The target was UPF0102 protein A2341_10860, a bacterial protein, and the sequence used may be one domain of it. Its binding site combined a helical face running from Arg71 to Glu86, a loop from Arg90 to Arg94, and the strand residues Met95 and Phe97, with further loop residues at the margins.

Target sequence: MRETTTRRGQRAESLAATYLEGLGYRIVARNFHARGGEIDIIAFDGEVLCFVEVRSRQGVKFGTPLETIDRRKIRRVATAARSYLEKLERPWPRMRFDAVGIVMSVPPNIELVRDAFEAG

The starting design was an 88-residue minibinder: MSRKEEIKERLEEIFERLKEEYEEEVKKGRNSFSFLYEWAYEQLKKEVEKDPELFNVEISYSTLVFAFYFYLKYGKDYLDKFIERIVR

Co-folded model of the target and the binder:
């Protein structure tokens, strides 16, 4: 029985959400869509508003799910983040772009990278 | 002068110069948010690297880009509130 890409993505996001909550993140939105972009999870890590990208891979035969986040994806997430921020009361909080990589093994291997979009 | 005031003064100087430079890019037709994000990221990274001791705070370059974007939109009064929020 093959799992669809959409169904697999929903499972990975749920695992990421649970993982982040276990680390103390407070999730405020999931699957946020805006013109020109989307964000998988929006959550607070303390006072920092985090826009979280979730990536997953089956098995462990190849590199990690977080091996590459290309510039086009960064731009899409940033565009959606702008839309989300414009809906918030001012002043806006500190913000960060995080990534969660999940290898869908048994048990799943979950990795969080804070500030995943920094070129530095 | 306090650390907050130093960062505020420096960011105001940077943001005003970048605003003028960004307006020149807009005249060339480069007015998408995607362009602003990438352009400002590179400019702000260069500016922070000129004074890493002053900017040795928990402020990501992405936070600075959005601060700049909102500065363009809401003006100098926004910067005071931003600094109060993000610098201890």
């Amino acid at each position: 029985m093959r799992e669809t890409t959409t169904r697999r993505g929903q499972r990975a996001e749920s695992l990421a959400a649970t993982y982040l909550e276990g680390l103390g993140y407070r999730i405020v939105a999931r699957n946020f869509h805006a013109r020109g972009g989307e964000i998988d999870i929006i959550a607070f890590d303390g006072e920092v508003l985090c826009f979280v990208e979730v990536r997953s891979r089956q098995g462990v035969k190849f590199g990690t799910p977080l091996e590459t986040i290309d510039r086009r994806k960064i731009r899409r997430v940033a565009t959606a983040a702008r839309s989300y921020l414009e809906k918030l009361e001012r002043p806006w909080p500190r913000m960060r772009f995080d990534a969660v990589g999940i290898v869908m093994s048994v048990p799943p291997n979950i990795e969080l990278v804070r500030d995943a979009f920094e070129a530095g | 002068m306090s650390r907050k005031e130093e960062i505020k003064e420096r960011l105001e100087e940077i943001f005003e110069r970048l605003k003028e430079e960004y307006e020149e890019e807009v005249k060339k037709g480069r007015n998408s948010f995607s362009f602003l994000y990438e352009w400002a990221y590179e400019q702000l990274k260069k500016e922070v690297e000129k004074d890493p001791e002053l900017f040795n705070v928990e402020i990501s370059y992405s936070t600075l880009v959005f601060a700049f974007y909102f500065y363009l939109k809401y003006g100098k009064d926004y910067l005071d509130k931003f600094i109060e929020r993000i610098v201890r």

Every structure here was computed, and each effect on binding came from a calculated interface score rather than an experiment. Each candidate was built from, and compared with, the best design so far, which I call the parent sequence.

The first candidate changed leucine 44 to isoleucine, serine 60 to threonine and arginine 85 to glutamate. Predicted binding was stronger. In the binder's fourth helix, Arg85 had lain along the target's Pro91, Trp92 and Pro93, whereas Glu85 kept Pro93 and formed a salt bridge with target Arg90. The binder's loop residue 60 traded contact with target Glu118 for a hydrogen bond to the Met95 backbone, and position 44 had no consistent target contact either way. An acid plausibly suited this arginine-rich surface, but no one mutation could take the credit. All three entered the parent sequence.

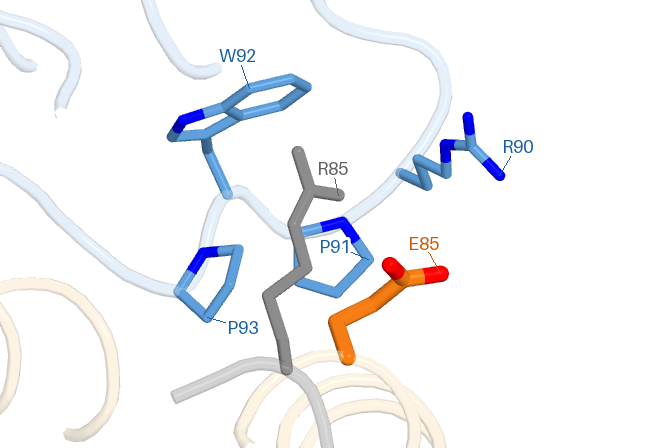
Arginine 85 to glutamate near target Arg90, Pro91, Trp92 and Pro93, with the old side chain gray, the new one orange and target residues blue. Dashes in these pictures mark polar contacts in a single prediction; the text follows the consensus of the predictions, so the two can differ.

Changing phenylalanine 70 to tyrosine, in the binder's third helix, gave a large predicted loss. The phenylalanine had rested against target Leu85 and Glu86, but the tyrosine met Pro91 instead, and binder Phe66 lost touch with target Ala78 and Ala81. The added hydroxyl probably did not fit the original spot, displacing the ring and disturbing nearby packing.

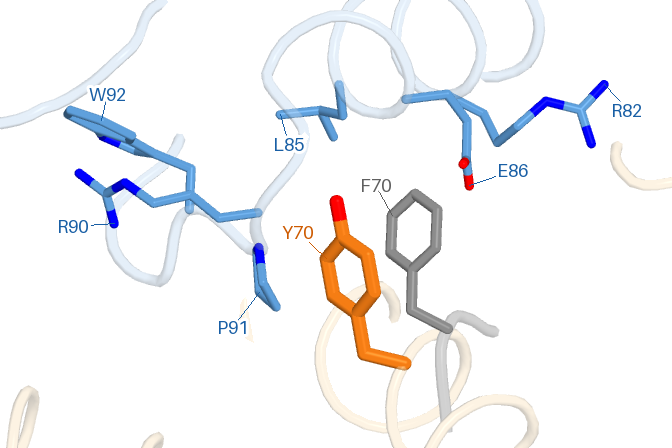
Phenylalanine 70 to tyrosine, with target Arg82, Leu85, Glu86, Arg90, Pro91 and Trp92.

With phenylalanine 33 to histidine, predicted binding was much weaker. From the binder's second helix, Phe33 had covered target Ala78, Thr79 and Arg82. The variant could not be placed reliably on the target, so its contacts were unknown. A smaller, more polar ring was presumably a poor cover for that patch.

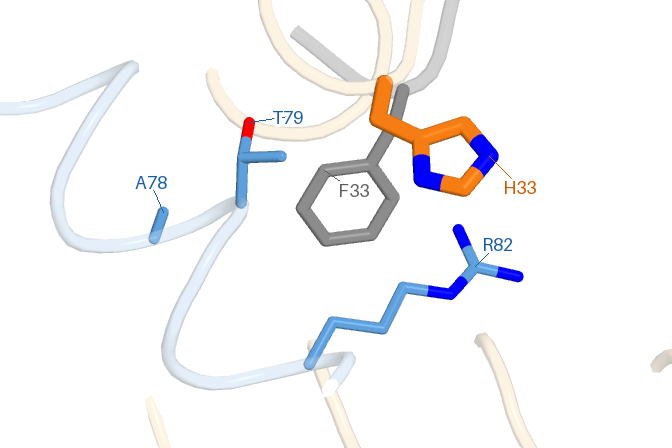
Phenylalanine 33 to histidine, with target Ala78, Thr79 and Arg82.

The next candidate combined glutamate 58 to aspartate, threonine 60 to serine and threonine 63 to serine. Predicted binding was essentially unchanged. In the binder's loop, Asp58 made a backbone hydrogen bond to target Arg94, which the glutamate had only grazed, and Ser60 kept the bond to the Met95 backbone. On the third helix, Ser63 gave up the threonine's packing against target Pro93 and Met95 but hydrogen-bonded to both backbones. These exchanges may have cancelled out, and the parent sequence stayed.

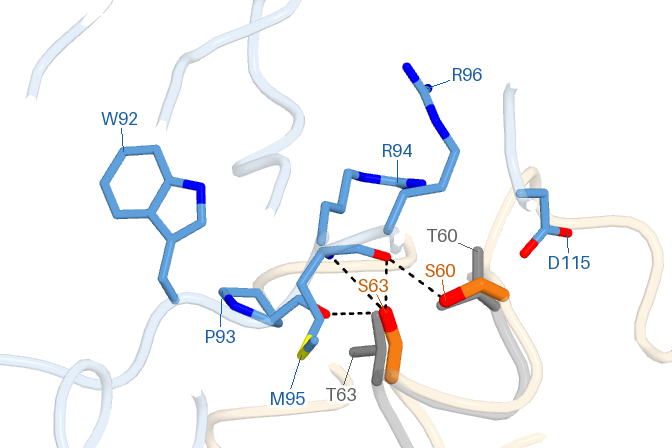
Threonine 63 to serine and threonine 60 to serine, with target Trp92 through Arg96 and Asp115.

A candidate carrying serine 34 to threonine, tyrosine 69 to valine and phenylalanine 70 to tryptophan was expected to be a far weaker binder. In the parent sequence, Ser34 had touched target Arg75, Tyr69 had lain against Arg82 and hydrogen-bonded to Glu86, and Phe70 had met Leu85 and Glu86. No dependable complex emerged. Shrinking one aromatic residue while enlarging its neighbor may have spoiled the fit, though the mutations could not be separated.

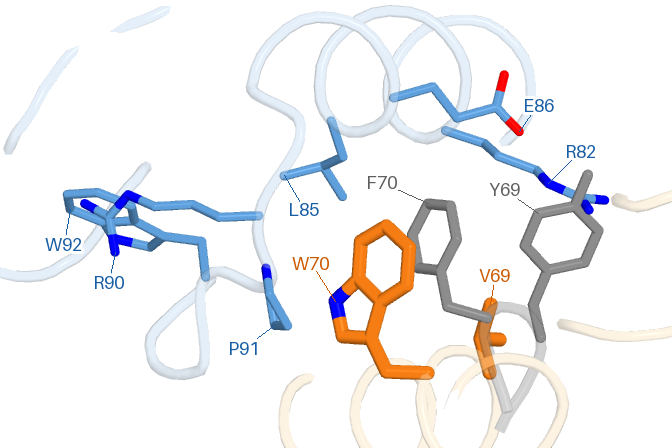
Phenylalanine 70 to tryptophan and tyrosine 69 to valine, with target Arg82, Leu85, Glu86 and Arg90 through Trp92.

Isoleucine 59 to methionine reduced predicted binding. This binder loop residue had only brushed target Pro93, and the methionine made no lasting contact, although binder Ile86 gained one with target Arg94. Such small differences did not really explain the result; perhaps the branched isoleucine held the loop in shape better.

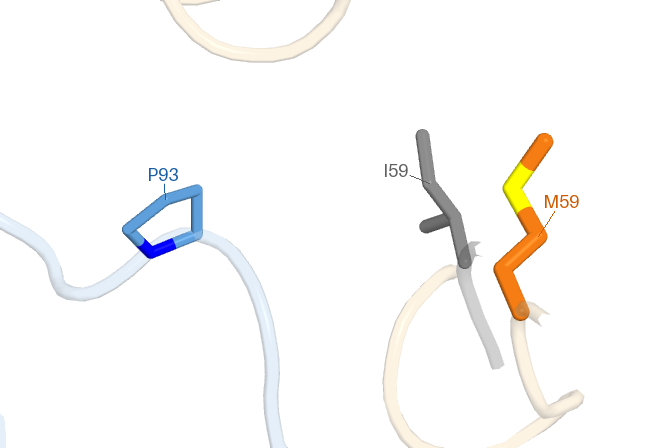
Isoleucine 59 to methionine, with target Pro93.

Glutamate 58 to glutamine, phenylalanine 70 to tryptophan and lysine 73 to aspartate together made a candidate far inferior by the score. Its placement was too uncertain to read contacts from. Binder Glu58 had been marginal, but Lys73, on the third helix, had formed a salt bridge with target Glu86. An aspartate there would likely repel that partner, and the bulky tryptophan at 70 was again a suspect.

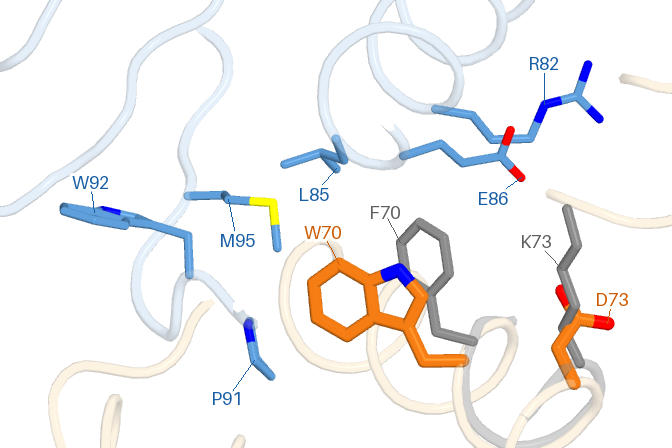
Phenylalanine 70 to tryptophan and lysine 73 to aspartate, laid onto the parent sequence's pose, with target Arg82, Leu85, Glu86, Pro91, Trp92 and Met95.

When glutamate 58 to leucine, isoleucine 59 to valine and phenylalanine 82 to leucine were combined, predicted binding was sharply reduced. Both binder loop residues lost their faint target contacts. On the fourth helix, Phe82 had sat against target Pro91 and Pro93, whereas the leucine scarcely reached Pro93. Binder Ser34 also left target Arg75. Aromatic rings stack well on prolines, so losing the ring was a plausible contributor.

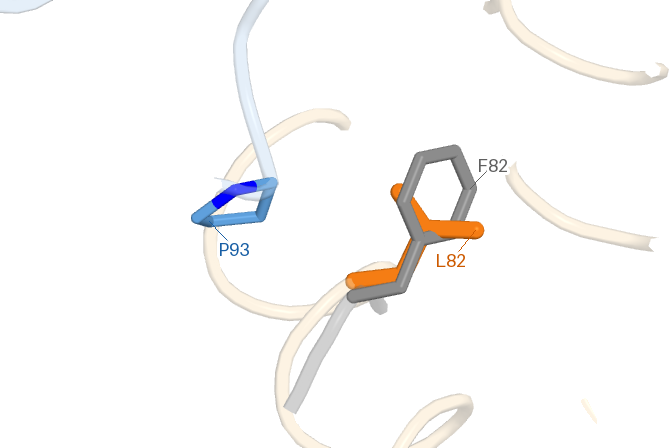
Phenylalanine 82 to leucine beside target Pro93, with the old binder laid onto the new pose.

Phenylalanine 82 to lysine, on its own, produced a large predicted loss. The binder's contact with the two target prolines dwindled to a glancing touch on Pro91. Like leucine, lysine lacks a broad flat face, which supported the idea that this loop wanted a ring. Its positive charge may have been an extra burden.

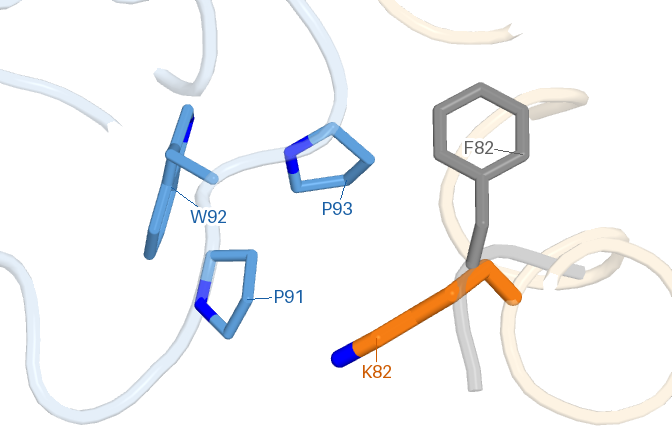
Phenylalanine 82 to lysine, with target Pro91, Trp92 and Pro93.

Threonine 63 to serine was then tried alone, and predicted binding was greatly improved. The threonine had pressed against target Pro93 and Met95 and hydrogen-bonded to the Met95 backbone. The serine still touched Met95 but bonded to the Pro93 backbone. Binder Ile59 settled against Pro93, and binder Glu38 and Glu58 gained salt bridges to target Arg71 and Arg94 respectively, though Tyr69 lost its bond to target Glu86. Removing a methyl group probably let the binder seat more snugly. The earlier candidate containing Ser63 had also shortened residues 58 and 60, which apparently offset the benefit. Ser63 joined the parent sequence.

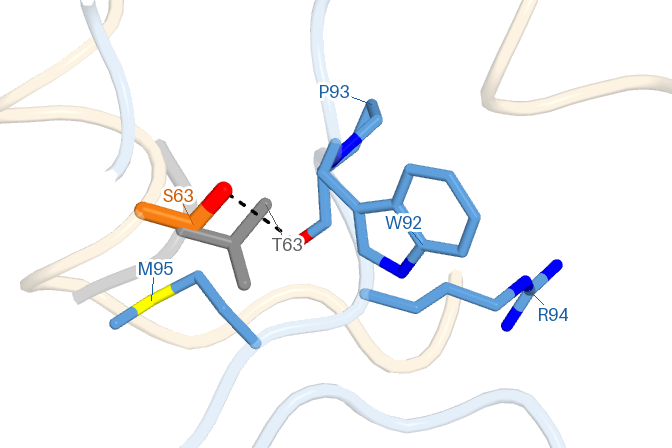
Threonine 63 to serine, with target Trp92, Pro93, Arg94 and Met95.

Arginine 88 to histidine left predicted binding about the same. The binder's terminal residue lost its salt bridge to target Glu47 and found no replacement, and binder Ile86 lost a backbone hydrogen bond to target Arg94. An exposed ion pair at a chain end may simply have been worth little. The parent sequence kept its arginine.

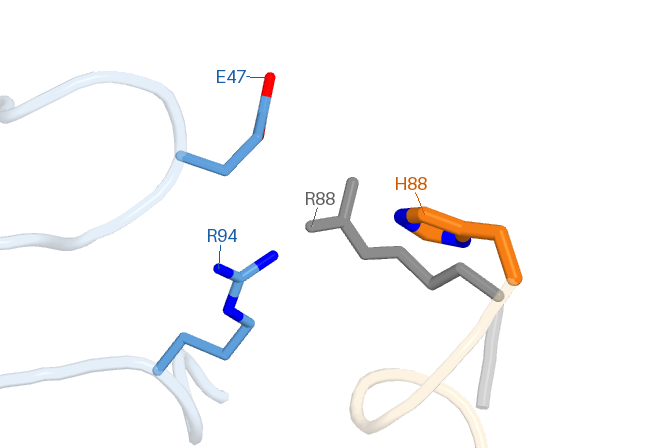
Arginine 88 to histidine, with target Glu47 and Arg94.

Another candidate carried phenylalanine 70 to arginine, lysine 73 to histidine and glutamate 85 to tyrosine. Predicted binding was far weaker, and the model settled on no trustworthy arrangement. The mutations removed the binder's ring against target Arg82, Leu85 and Glu86, along with the charges that had paired with target Glu86 and Arg90. Putting an arginine next to target Arg82 looked unfavorable, but the blame could not be divided.

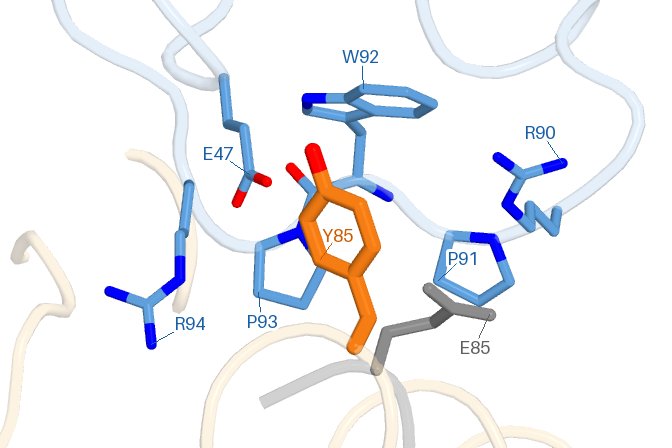
Glutamate 85 to tyrosine, laid onto the parent sequence's pose, with target Glu47 and Arg90 through Arg94.

Glutamate 38 to leucine, phenylalanine 70 to tyrosine and tyrosine 78 to tryptophan gave a large predicted loss. On the binder's second helix, Leu38 still touched target Arg75 but could not reproduce the salt bridges to Arg71 and Arg75. Tyr70 again moved to target Pro91, while binder residue 78 contacted that proline with either ring. The tyrosine at 70 had already been costly alone, so the price of losing Glu38 remained uncertain.

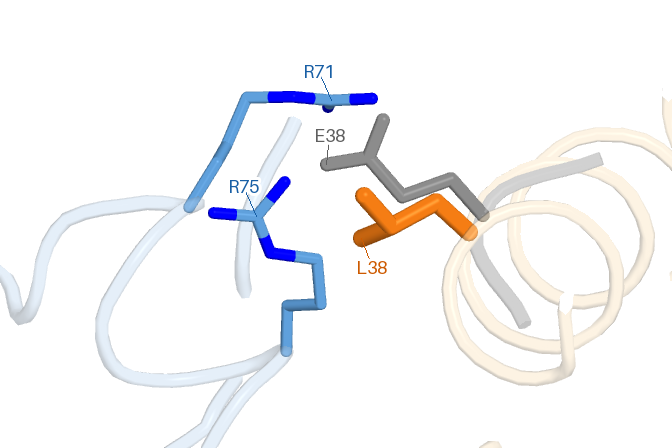
Glutamate 38 to leucine, with target Arg71 and Arg75.

For glutamate 85 to leucine, predicted binding was effectively unchanged. The binder's leucine kept the packing against target Arg90, Pro91 and Pro93 without the salt bridge to Arg90, and binder Glu58 lost its bridge to target Arg94. This suggested that a negative charge at 85 was dispensable as long as the side chain covered the loop. Glutamate stayed in the parent sequence.

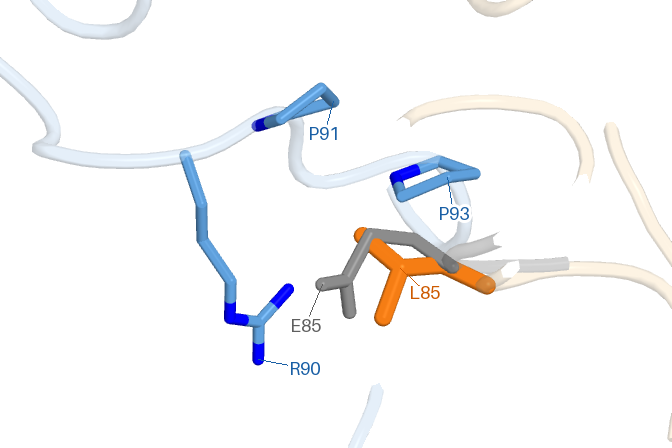
Glutamate 85 to leucine, with target Arg90, Pro91 and Pro93.

The candidate with lysine 73 to arginine, tyrosine 78 to tryptophan and glutamate 85 to arginine was inferior by the score. Binder Arg73 preserved the salt bridge to target Glu86, and Trp78 still met target Pro91. Binder Arg85 covered the loop and hydrogen-bonded to the Pro91 backbone, but brought a positive charge close to target Arg90. That repulsion was a reasonable explanation, although binder Tyr74 also lost a hydrogen bond to target Glu86.

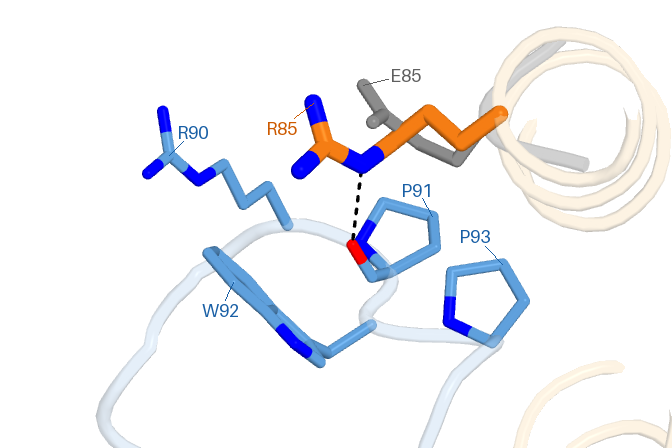
Glutamate 85 to arginine, with target Arg90, Pro91, Trp92 and Pro93.

With phenylalanine 33 to tryptophan, phenylalanine 66 to leucine and glutamate 85 to aspartate, the design was expected to be a much weaker binder. Binder Phe66 had spanned target Ala78, Ala81, Arg82, Leu85, Met95 and Phe97, whereas leucine reached only Arg82, Met95 and Phe97. Binder Trp33 hydrogen-bonded to target Thr79 but left Ala78, and the shorter Asp85 lost target Arg90 and Pro91. The whole binder shifted. An underfilled central pocket was a likely factor, though not an isolated one.

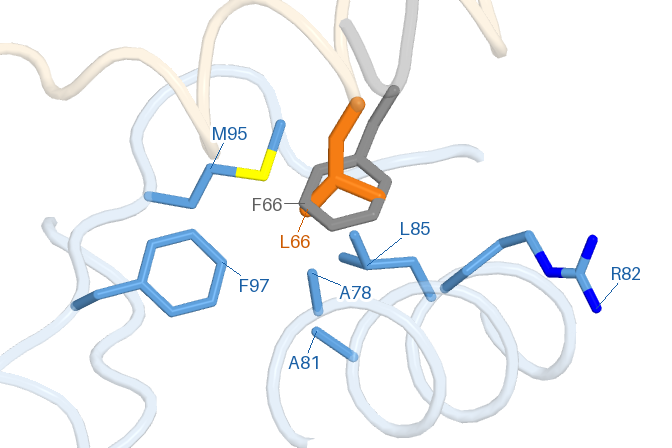
Phenylalanine 66 to leucine, with target Ala78, Ala81, Arg82, Leu85, Met95 and Phe97.

Tyrosine 41 to asparagine, tyrosine 69 to phenylalanine and lysine 73 to isoleucine together weakened predicted binding severely. Binder Tyr41 had only skimmed target Phe117, Glu118 and Ala119, while Tyr69 had leaned on target Arg82 and Lys73 had paired with Glu86. No reliable complex was available to explain the result. Losing that ion pair may have mattered, as may the loss of a large ring from the second helix.

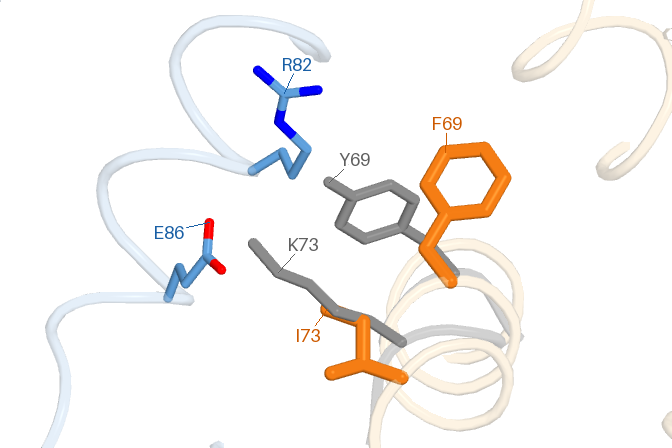
Tyrosine 69 to phenylalanine and lysine 73 to isoleucine, laid onto the parent sequence's pose, with target Arg82 and Glu86.

The best design overall carried leucine 44 to isoleucine, serine 60 to threonine, threonine 63 to serine and arginine 85 to glutamate. Its interface was modelled with confidence, and its predicted binding was far stronger than that of the starting design.

Final sequence: MSRKEEIKERLEEIFERLKEEYEEEVKKGRNSFSFLYEWAYEQIKKEVEKDPELFNVEITYSSLVFAFYFYLKYGKDYLDKFIEEIVR

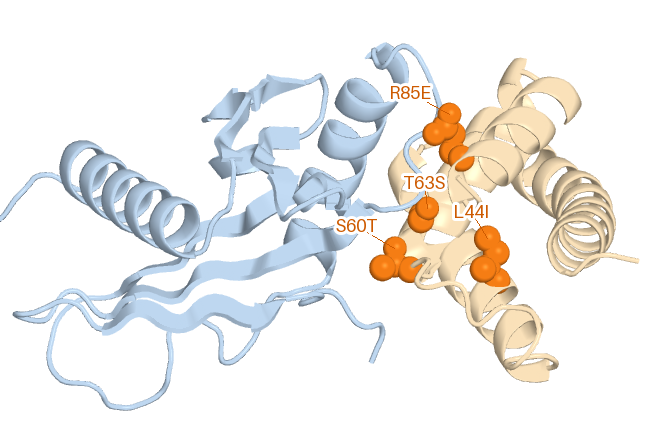
The whole final complex, with the target pale blue, the binder pale orange and the side chains that differ from the start as orange spheres.

For this target, the predictions favored a binder built around phenylalanines: Phe33 and Phe70 on the target's helical face, Phe82 against its Pro91 and Pro93, and Phe66 between its helix and strands. Single mutations supported the first three, while the case for Phe66 rested on its broad contacts and a combined candidate. Beside the target's Pro93 and Met95 backbone, they favored a small serine at binder position 63, with Glu58, Ile59 and Thr60 retained in the adjoining loop.

Around that core, the favored designs matched the target's charges, with binder Glu38 facing Arg71 and Arg75 and binder Lys73 facing Glu86, though neither position was tested alone. Binder position 85 accepted glutamate or leucine, and the salt bridge from position 88 appeared optional. The predictions argued against resizing the key rings or making them more polar and, more tentatively, against removing the positive charge at binder position 73 or placing one beside the target's Arg90.